Mutating a minibinder against the bacillibactin transport regulator of Parabacteroides distasonis

Target sequence: MSQIVDNLADTTSQIKRIDAAIQRIYITPQISVNELSSIACLSKKQFERLFHSFVGINPKEYTRIVRFQKALAQMQHQAGKEINQAQIAYASGYADQSHFIREFKKFCGYTPMSLLKVSNPYSDLFTNPI

Starting binder sequence: SEEEKEKFKFFIDAFGALYLIKELLEHADLSEDKRKELEDLKKEVKKMLRDVRKGKTKDYKKLAKEAKDILEYVMDHFFLKKQ

Predicted starting complex, target first:
Amino acid sequence: MSQIVDNLADTTSQIKRIDAAIQRIYITPQISVNELSSIACLSKKQFERLFHSFVGINPKEYTRIVRFQKALAQMQHQAGKEINQAQIAYASGYADQSHFIREFKKFCGYTPMSLLKVSNPYSDLFTNPI
Amino acid sequence: SEEEKEKFKFFIDAFGALYLIKELLEHADLSEDKRKELEDLKKEVKKMLRDVRKGKTKDYKKLAKEAKDILEYVMDHFFLKKQ
Repeated sequence: MSQIVDNLADTTSQIKRIDAAIQRIYITPQISVNELSSIACLSKKQFERLFHSFVGINPKEYTRIVRFQKALAQMQHQAGKEINQAQIAYASGYADQSHFIREFKKFCGYTPMSLLKVSNPYSDLFTNPI
Repeated sequence: SEEEKEKFKFFIDAFGALYLIKELLEHADLSEDKRKELEDLKKEVKKMLRDVRKGKTKDYKKLAKEAKDILEYVMDHFFLKKQ
């Protein structure tokens, strides 16, 4: 068996597996690396190496970024409305509201509600004038 | 109001861009050219945030578009495919 020939065929299959993993993360951002590797029929180590070699970032960090991107989109959809942090967390693939708030604050320096107050200071004033 | 919505959208996309740039700089394999490009975009977004916080600009619709364009550029060229 020629390892070089098998590697070329495996490279085409590997590209398809990584494309499928990326699509799966986007659809189901709560998915674990263990689940992704199982779907790809690879060990966790093999999957992590393969994903990193083609994408340039490990799958755990990629998934965290996808969750955050989805949360940003949800917050923009709720602009000018009453923000539902629990709904945003679940829709974006976070385990719960607390997980979402911690991740958001870690990267933005503000909780989601604190950021709303900085960017939209009159929302509380509109509800309190009486 | 429309102004408050555009200001909120600006902050969301500006912090979103900074977050993605930070994650890429820390965790991704980047060429020197791509690393330099991300550092320059980070400086641009930080300047936009500083100008808004200091009241130097109130054109939030333009800023929101600029922040969105930077965020989409980073996603398209460094991380995710769009459409």

The site was a largely helical surface of the regulator. The first helix of the 83-residue binder lay along it, from target L115 and S119, past L72, F68 and F107, to I65 and I57. Near the binder's C-terminus, F79 and L80 met target Y62. All structures and binding outcomes described here came from computation, not from measurement.

1. The first variant changed G to E at binder position 16, in the first helix, where the glycine had only grazed target F68 and L72. Binding was predicted to improve greatly. E16 lay against target Q69 and L72 and hydrogen-bonded to Q69, although binder D13 lost its bond to target Q76. The glutamate probably filled an empty space while offering Q69 a polar partner, and replacing glycine may also have steadied the helix. This variant became the current lead.

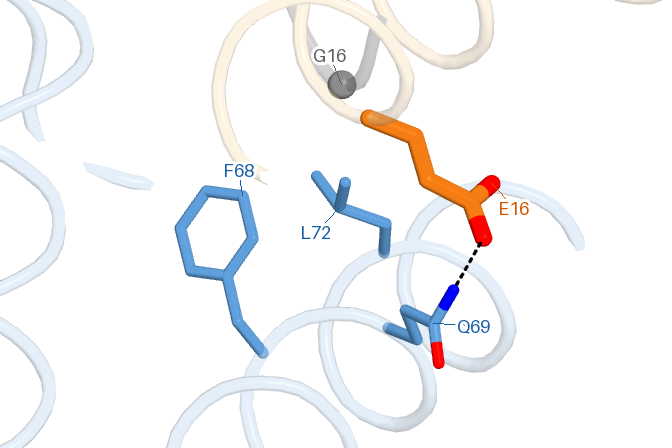
G to E at binder position 16 beside target F68, Q69 and L72, with the old side chain gray, the new one orange and target residues blue. These views use one predicted model apiece and draw its polar contacts as dashes; the text counts only contacts that most of the models share.

2. Next came K to E at position 68, in the third helix, and K to F at position 82, in the tail. Binder K68 had made no lasting target contact, and K82 had brushed target F54. The computed result was a tighter binder than the current lead. F82 settled against target I15 and F54, while E68 stayed clear of the target. An aromatic ring on that hydrophobic patch was the likelier cause, though neither mutation was tested alone. Both were kept.

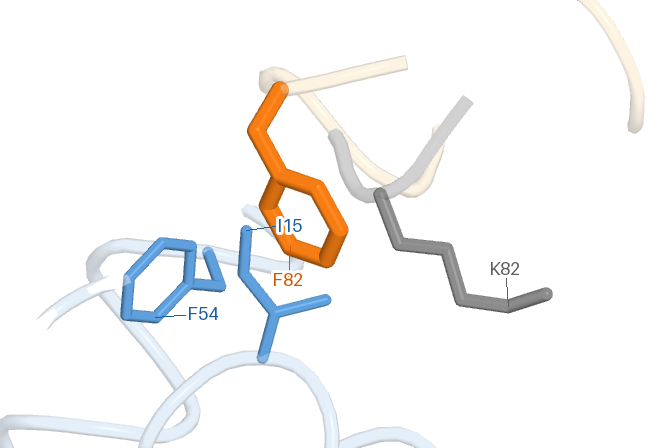
K to F at position 82 near target I15 and F54, with the old binder laid onto the new pose.

3. F to V at position 79 replaced a ring in the tail that rested on target V55, I57 and Y62. With this mutation, predicted binding weakened. V79 reached only Y62, and binder E16 lost its hydrogen bond to target Q69. Valine was probably too short to span the patch, and new contacts from binder F15 and H27 did not make up the difference. F79 stayed.

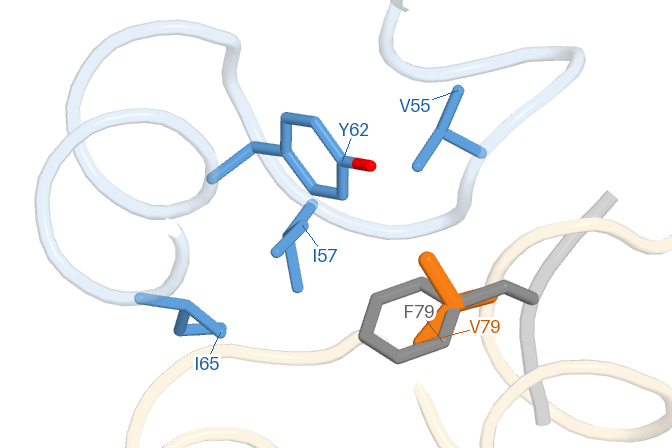
F to V at position 79, with target V55, I57, Y62 and I65.

4. L to F at position 80 altered the next residue, which had lightly touched target F54 and V55. In the model, the mutation appeared neutral. F80 leaned on target I22 and formed a backbone hydrogen bond with target V55, so the contacts did not explain the lack of gain. The current lead was unchanged.

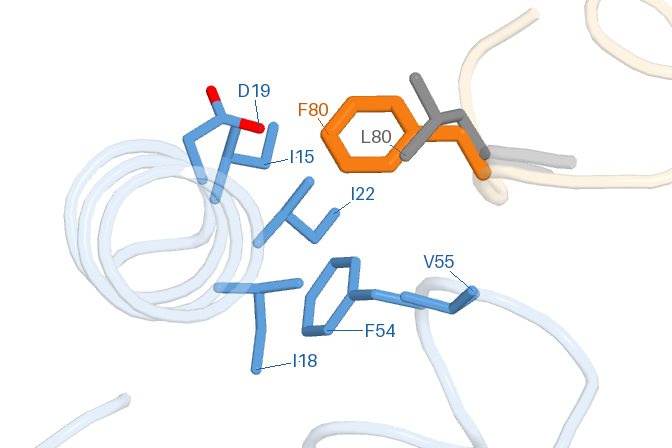
L to F at position 80, with target I15, I18, D19, I22, F54 and V55.

5. This variant combined E to Y at position 16 with L to R at position 18. E16 had bonded to target Q69 and lain against L72, and L18 had rested on target F107. The prediction was for a far looser binder. No reliable bound arrangement emerged, so new contacts could not be read. A bulky ring may have crowded position 16, or a charge may have suited the F107 surface poorly, but the two effects could not be separated. Both mutations were dropped.

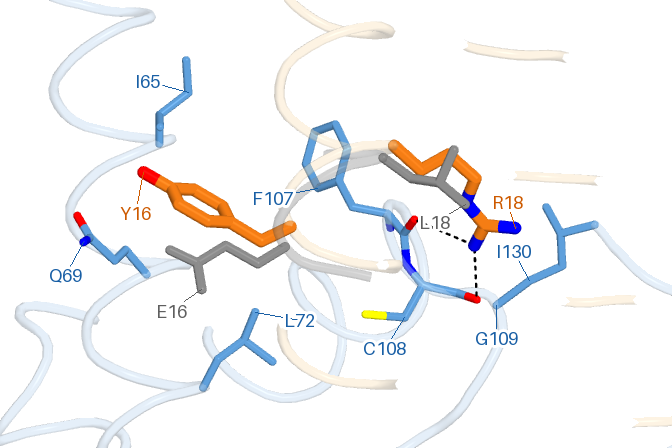
E to Y at position 16 and L to R at position 18, with target residues including Q69, L72 and F107.

6. R to K at position 53, in the second helix, replaced an arginine hydrogen-bonded to target Y110. With lysine there, modelled binding improved. K53 only skimmed Y110. Elsewhere, binder D29 gained contact with target H52, and binder E23 was no longer close to the like-charged target E61. A small adjustment of the fit may have helped, since the local contacts did not account for the gain. The mutation joined the current lead.

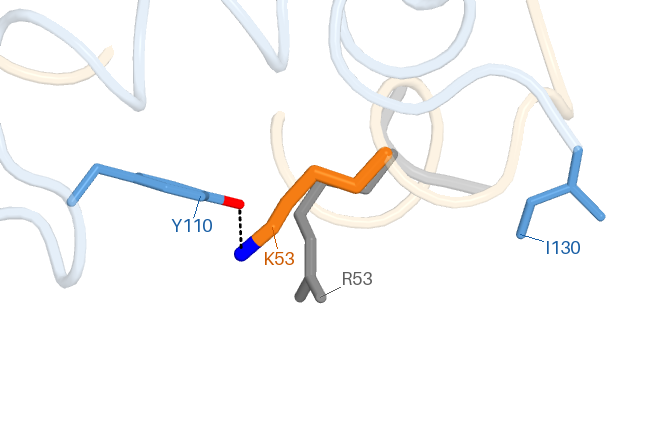
R to K at position 53, with target Y110 and I130.

7. Three mutations came together in the first helix: K to Y at position 7, Y to G at position 19 and L to I at position 20. K7 had touched target S119 and bonded to the backbone of V118. Y19 had covered target I65, F68 and F107, and L20 had met I65. The combination was predicted to boost binding. Y7 bonded to the backbone of target S119 and spread over S119, N120, P121 and F126, while I20 reached target I65, F68 and Q69. G19 gave up most of the tyrosine's contacts, and binder K22 gained a bond to the backbone of target K106. Broader packing at positions 7 and 20 plausibly outweighed the lost ring, though no single mutation could be credited. All three were carried forward.

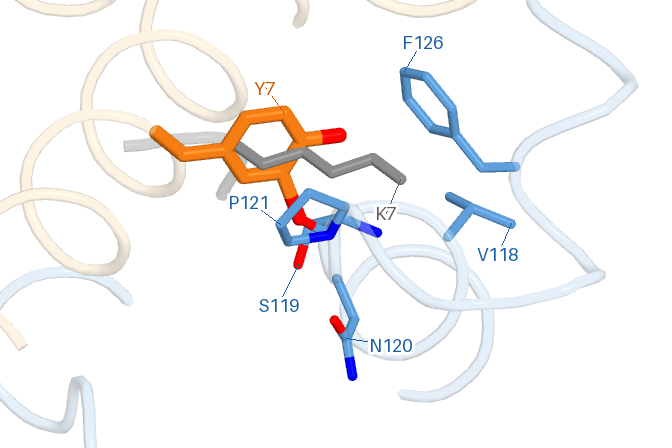
K to Y at position 7, with target V118, S119, N120, P121 and F126.

8. The next variant made K to A at position 9, F to Y at position 11 and L to M at position 80. K9 had grazed target Q76, F11 had rested on target L115, V118, S119 and F126, and L80 had met target V55 and G56, with a backbone bond to V55. It was computed to be on par with the current lead. Y11 retained V118 and S119, while A9 and M80 made only glancing contacts. Keeping a ring at position 11 may have been enough. None was adopted.

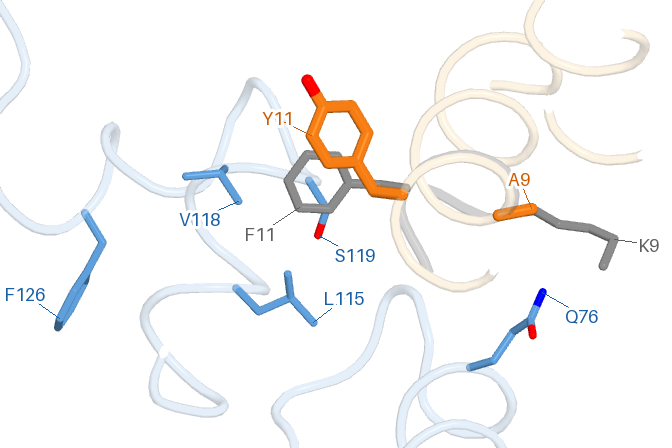
F to Y at position 11 and K to A at position 9, with target Q76, L115, V118, S119 and F126.

9. D to K at position 29 reversed the charge of a loop residue that touched target H52 and bonded, backbone to backbone, with target G56. Predicted binding held steady. K29 kept both interactions, as would be expected if the main chain mattered more here than the charge. D29 was retained.

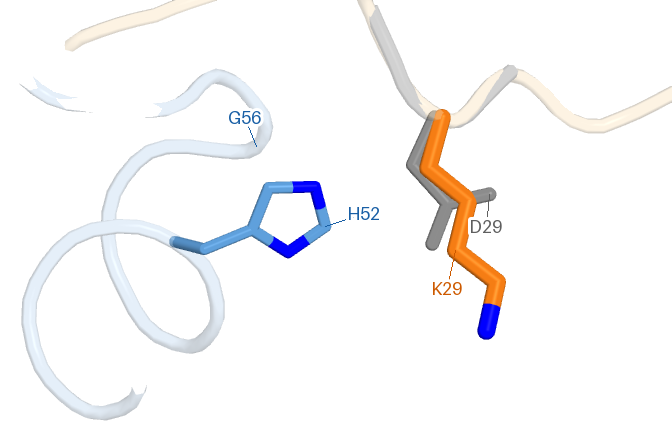
D to K at position 29, with target H52 and G56.

10. E to K at position 16 was paired with D to E at position 29. E16 had bonded to target Q69 and touched L72, and D29 had engaged target H52 and G56. In the model, the pair appeared to compromise binding. K16 still touched L72 but lost the bond to Q69, whereas E29 preserved the loop's contacts. Position 16 was therefore the likelier cause, perhaps because lysine cannot accept a hydrogen bond as glutamate does. The variant was set aside.

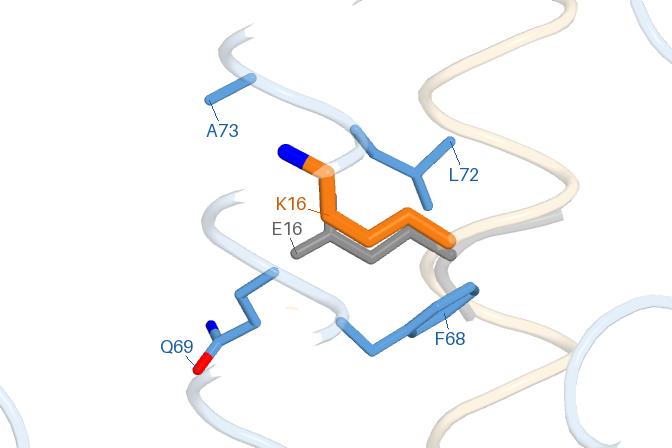
E to K at position 16, with target F68, Q69, L72 and A73.

11. D to S at position 29 shortened the loop residue next to target H52 and G56. The predicted binding matched that of the current lead. S29 hydrogen-bonded to H52 and kept the backbone bond to G56, again suggesting a tolerant position. The mutation was not kept.

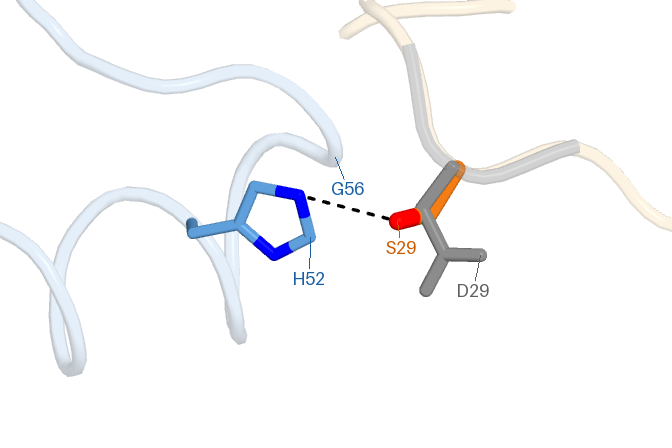
D to S at position 29, with target H52 and G56.

12. E to D at position 4, near the start of the first helix, changed a residue with no persistent target contact. With this mutation, modelled binding stayed level. D4 just brushed target P121 and Y122, probably too lightly to matter. E4 remained.

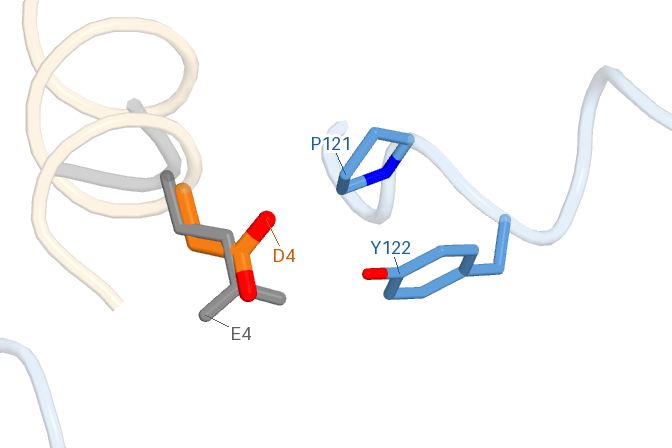
E to D at position 4, with target P121 and Y122.

13. This variant joined K to W at position 9, D to R at position 29 and K to L at position 81. K9 had skimmed target Q76, D29 had met target H52 and G56, and K81 had skimmed target F54. Together they were predicted to be neutral. W9 lay against Q76 and bonded to it through the binder's backbone, R29 added a bond to the backbone of target S53, and L81 formed a backbone bond with F54. However, binder E16 lost its bond to target Q69, so gains and losses may have cancelled. The current lead stood.

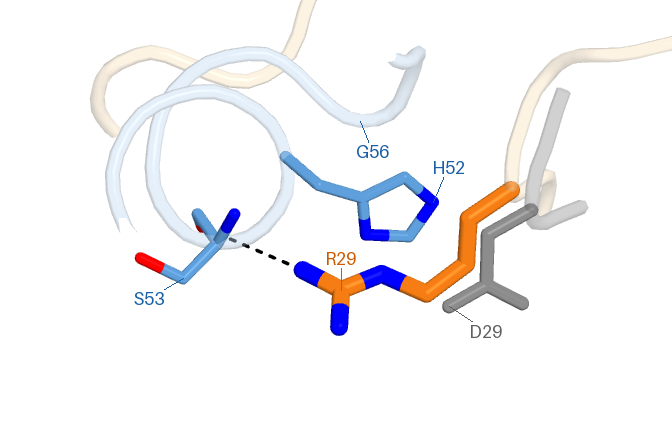
D to R at position 29, with target H52, S53 and G56.

14. I to L at position 12 came with F to E at position 15, both in the first helix. I12 had touched target L72, and F15 had rested on target C108, Y110, L115 and I130. The calculation pointed to a tighter binder. L12 reached target L72, M75, Q76 and L115, while E15 kept Y110 and L115. Binder D13 regained its bond to target Q76, and binder E3 bonded to target Y122. Leucine's shape may have fitted this hydrophobic patch better, though its effect was not isolated. Both mutations entered the current lead.

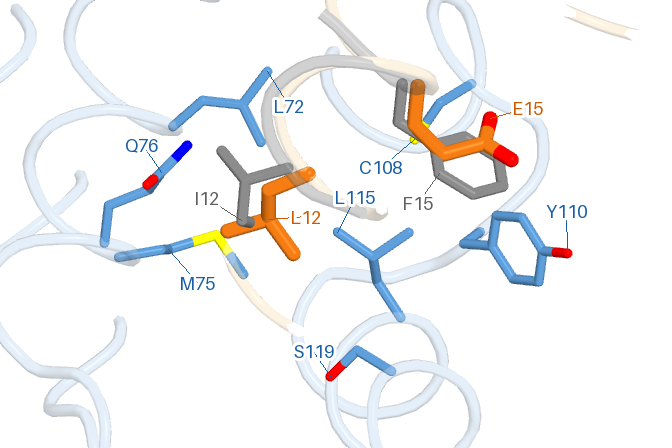
F to E at position 15 and I to L at position 12, with target residues including L72, M75, Q76, Y110 and L115.

15. Next were K to M at position 22, Y to T at position 60 and F to R at position 79. K22 had bonded to the backbone of target K106, Y60 had grazed target P121, and F79 had covered target V55, I57, Y62 and I65. With these mutations, predicted binding weakened. M22 and T60 made no lasting contact, and R79 turned toward target I22 and formed a salt bridge with target D19. As with valine, uncovering the hydrophobic patch probably cost something, although the lost K22 bond may also have counted. All three were discarded.

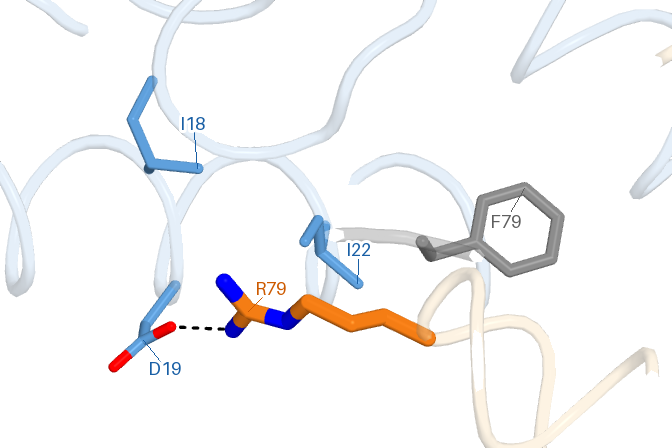
F to R at position 79 near target I18, D19 and I22, with the old binder laid onto the new pose.

16. F to L at position 11 was combined with E to I at position 15. F11 had lain on target L115, V118 and S119, and E15 on target Y110 and L115. The modelled effect appeared neutral. L11 held on to L115 and V118, and I15 touched target C108 and L115. Leucine seemed an adequate substitute for the ring, and restoring a hydrophobic residue at position 15 brought no evident gain. Neither was kept.

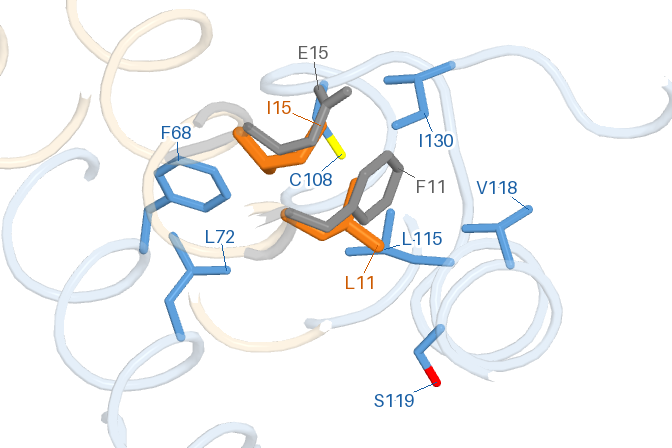
F to L at position 11 and E to I at position 15, with target residues including C108, L115, V118 and S119.

17. F to K at position 11, alone, replaced the ring on target L115, V118 and S119. The binder was predicted to be far looser than the current lead. K11 found no stable contact and the pose shifted, with binder F8 leaving target A79 and L116 and binder E16 losing its bond to target Q69. A charged side chain probably could not settle on this nonpolar spot, which unseated the helix. F11 stayed.

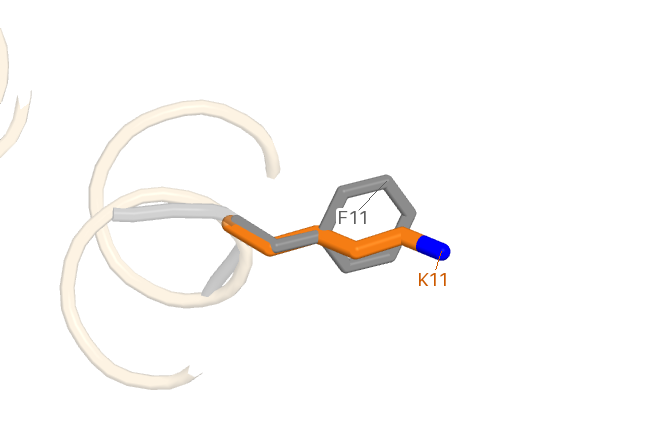
F to K at position 11, with the old binder laid onto the new pose and no target residue near enough to draw.

18. E to D at position 3 shortened a side chain that touched and hydrogen-bonded to target Y122. Computed binding held steady. D3 no longer engaged the target, which suggested that this bond at the edge of the site contributed little. The current lead kept E3.

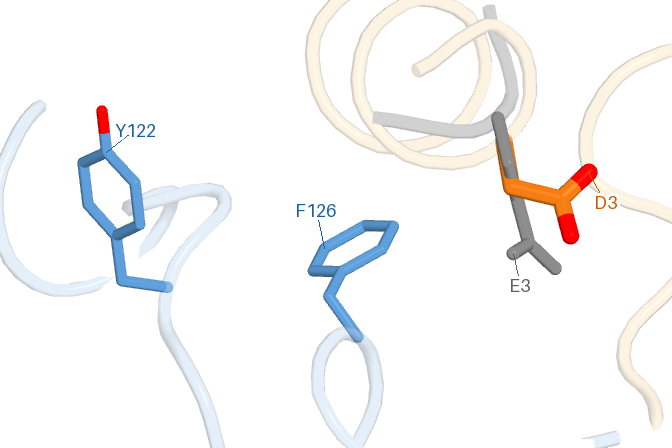
E to D at position 3, with target Y122 and F126.

19. F to I at position 11 again changed the residue facing target L115, V118 and S119. The mutation was predicted to be neutral. I11 touched only L115, while binder Y7 gained contact with target Y122 and a bond to the backbone of S119. Staying uncharged and largely hydrophobic seemed to matter more here than having a ring. The mutation was not adopted.

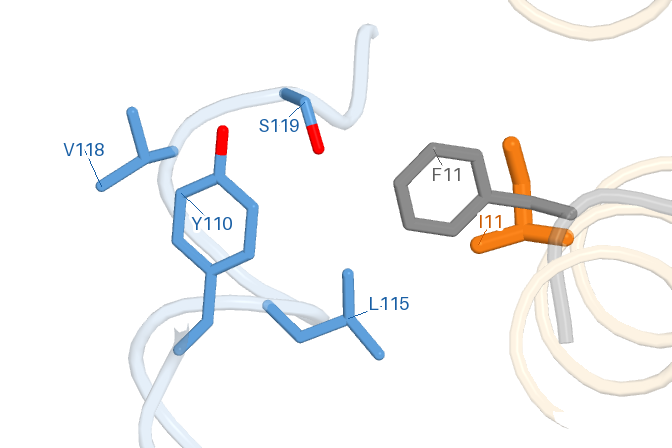
F to I at position 11, with target Y110, L115, V118 and S119.

The best design overall was variant 14, which carried the mutations from variants 1, 2, 6 and 7 along with its own. It was predicted to bind far better than the starting design, with a confidently modelled interface.

Final binder sequence: SEEEKEYFKFFLDAEEALGIIKELLEHADLSEDKRKELEDLKKEVKKMLRDVKKGKTKDYKKLAKEAEDILEYVMDHFFLKFQ

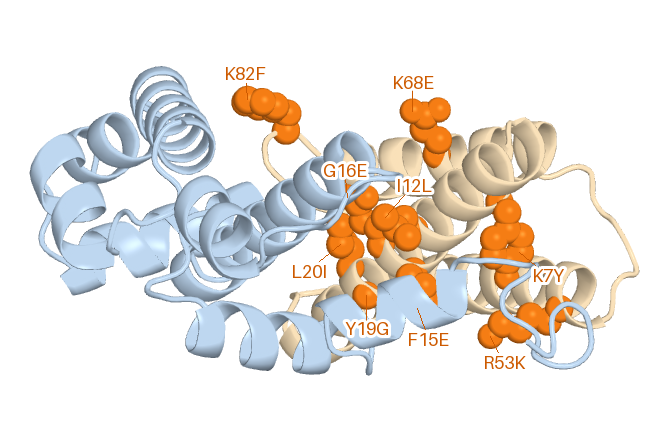
The final complex, with the target pale blue, the binder pale orange and side chains that differ from the start shown as orange spheres.

For this target, the predictions favored a first helix anchored by hydrophobic side chains. Binder F8 and L12 covered the surface around target L72, M75, L115 and L116, and position 11 met target L115 and V118, where F, Y, L and I all served. Y7 by target P121 and I20 by target I65 and F68 extended that face, though they were only tested together and alongside G19. The best-supported polar residue was glutamate at position 16, bonded to target Q69. In the tail, the models favored a large hydrophobic ring at position 79, over target V55, I57, Y62 and I65, and probably another at position 82, by target I15.

The predictions argued against lysine at position 11, valine at position 79 and pairing Y16 with R18. Less firmly, they also disfavored lysine at position 16 and arginine at position 79. Binder positions 3, 4, 9, 15, 29 and 80 were comparatively forgiving, with position 29 holding target G56 through its backbone whatever the side chain tried. Extra contacts at these margins seldom improved predicted binding, so the models favored securing the hydrophobic anchors and E16 first.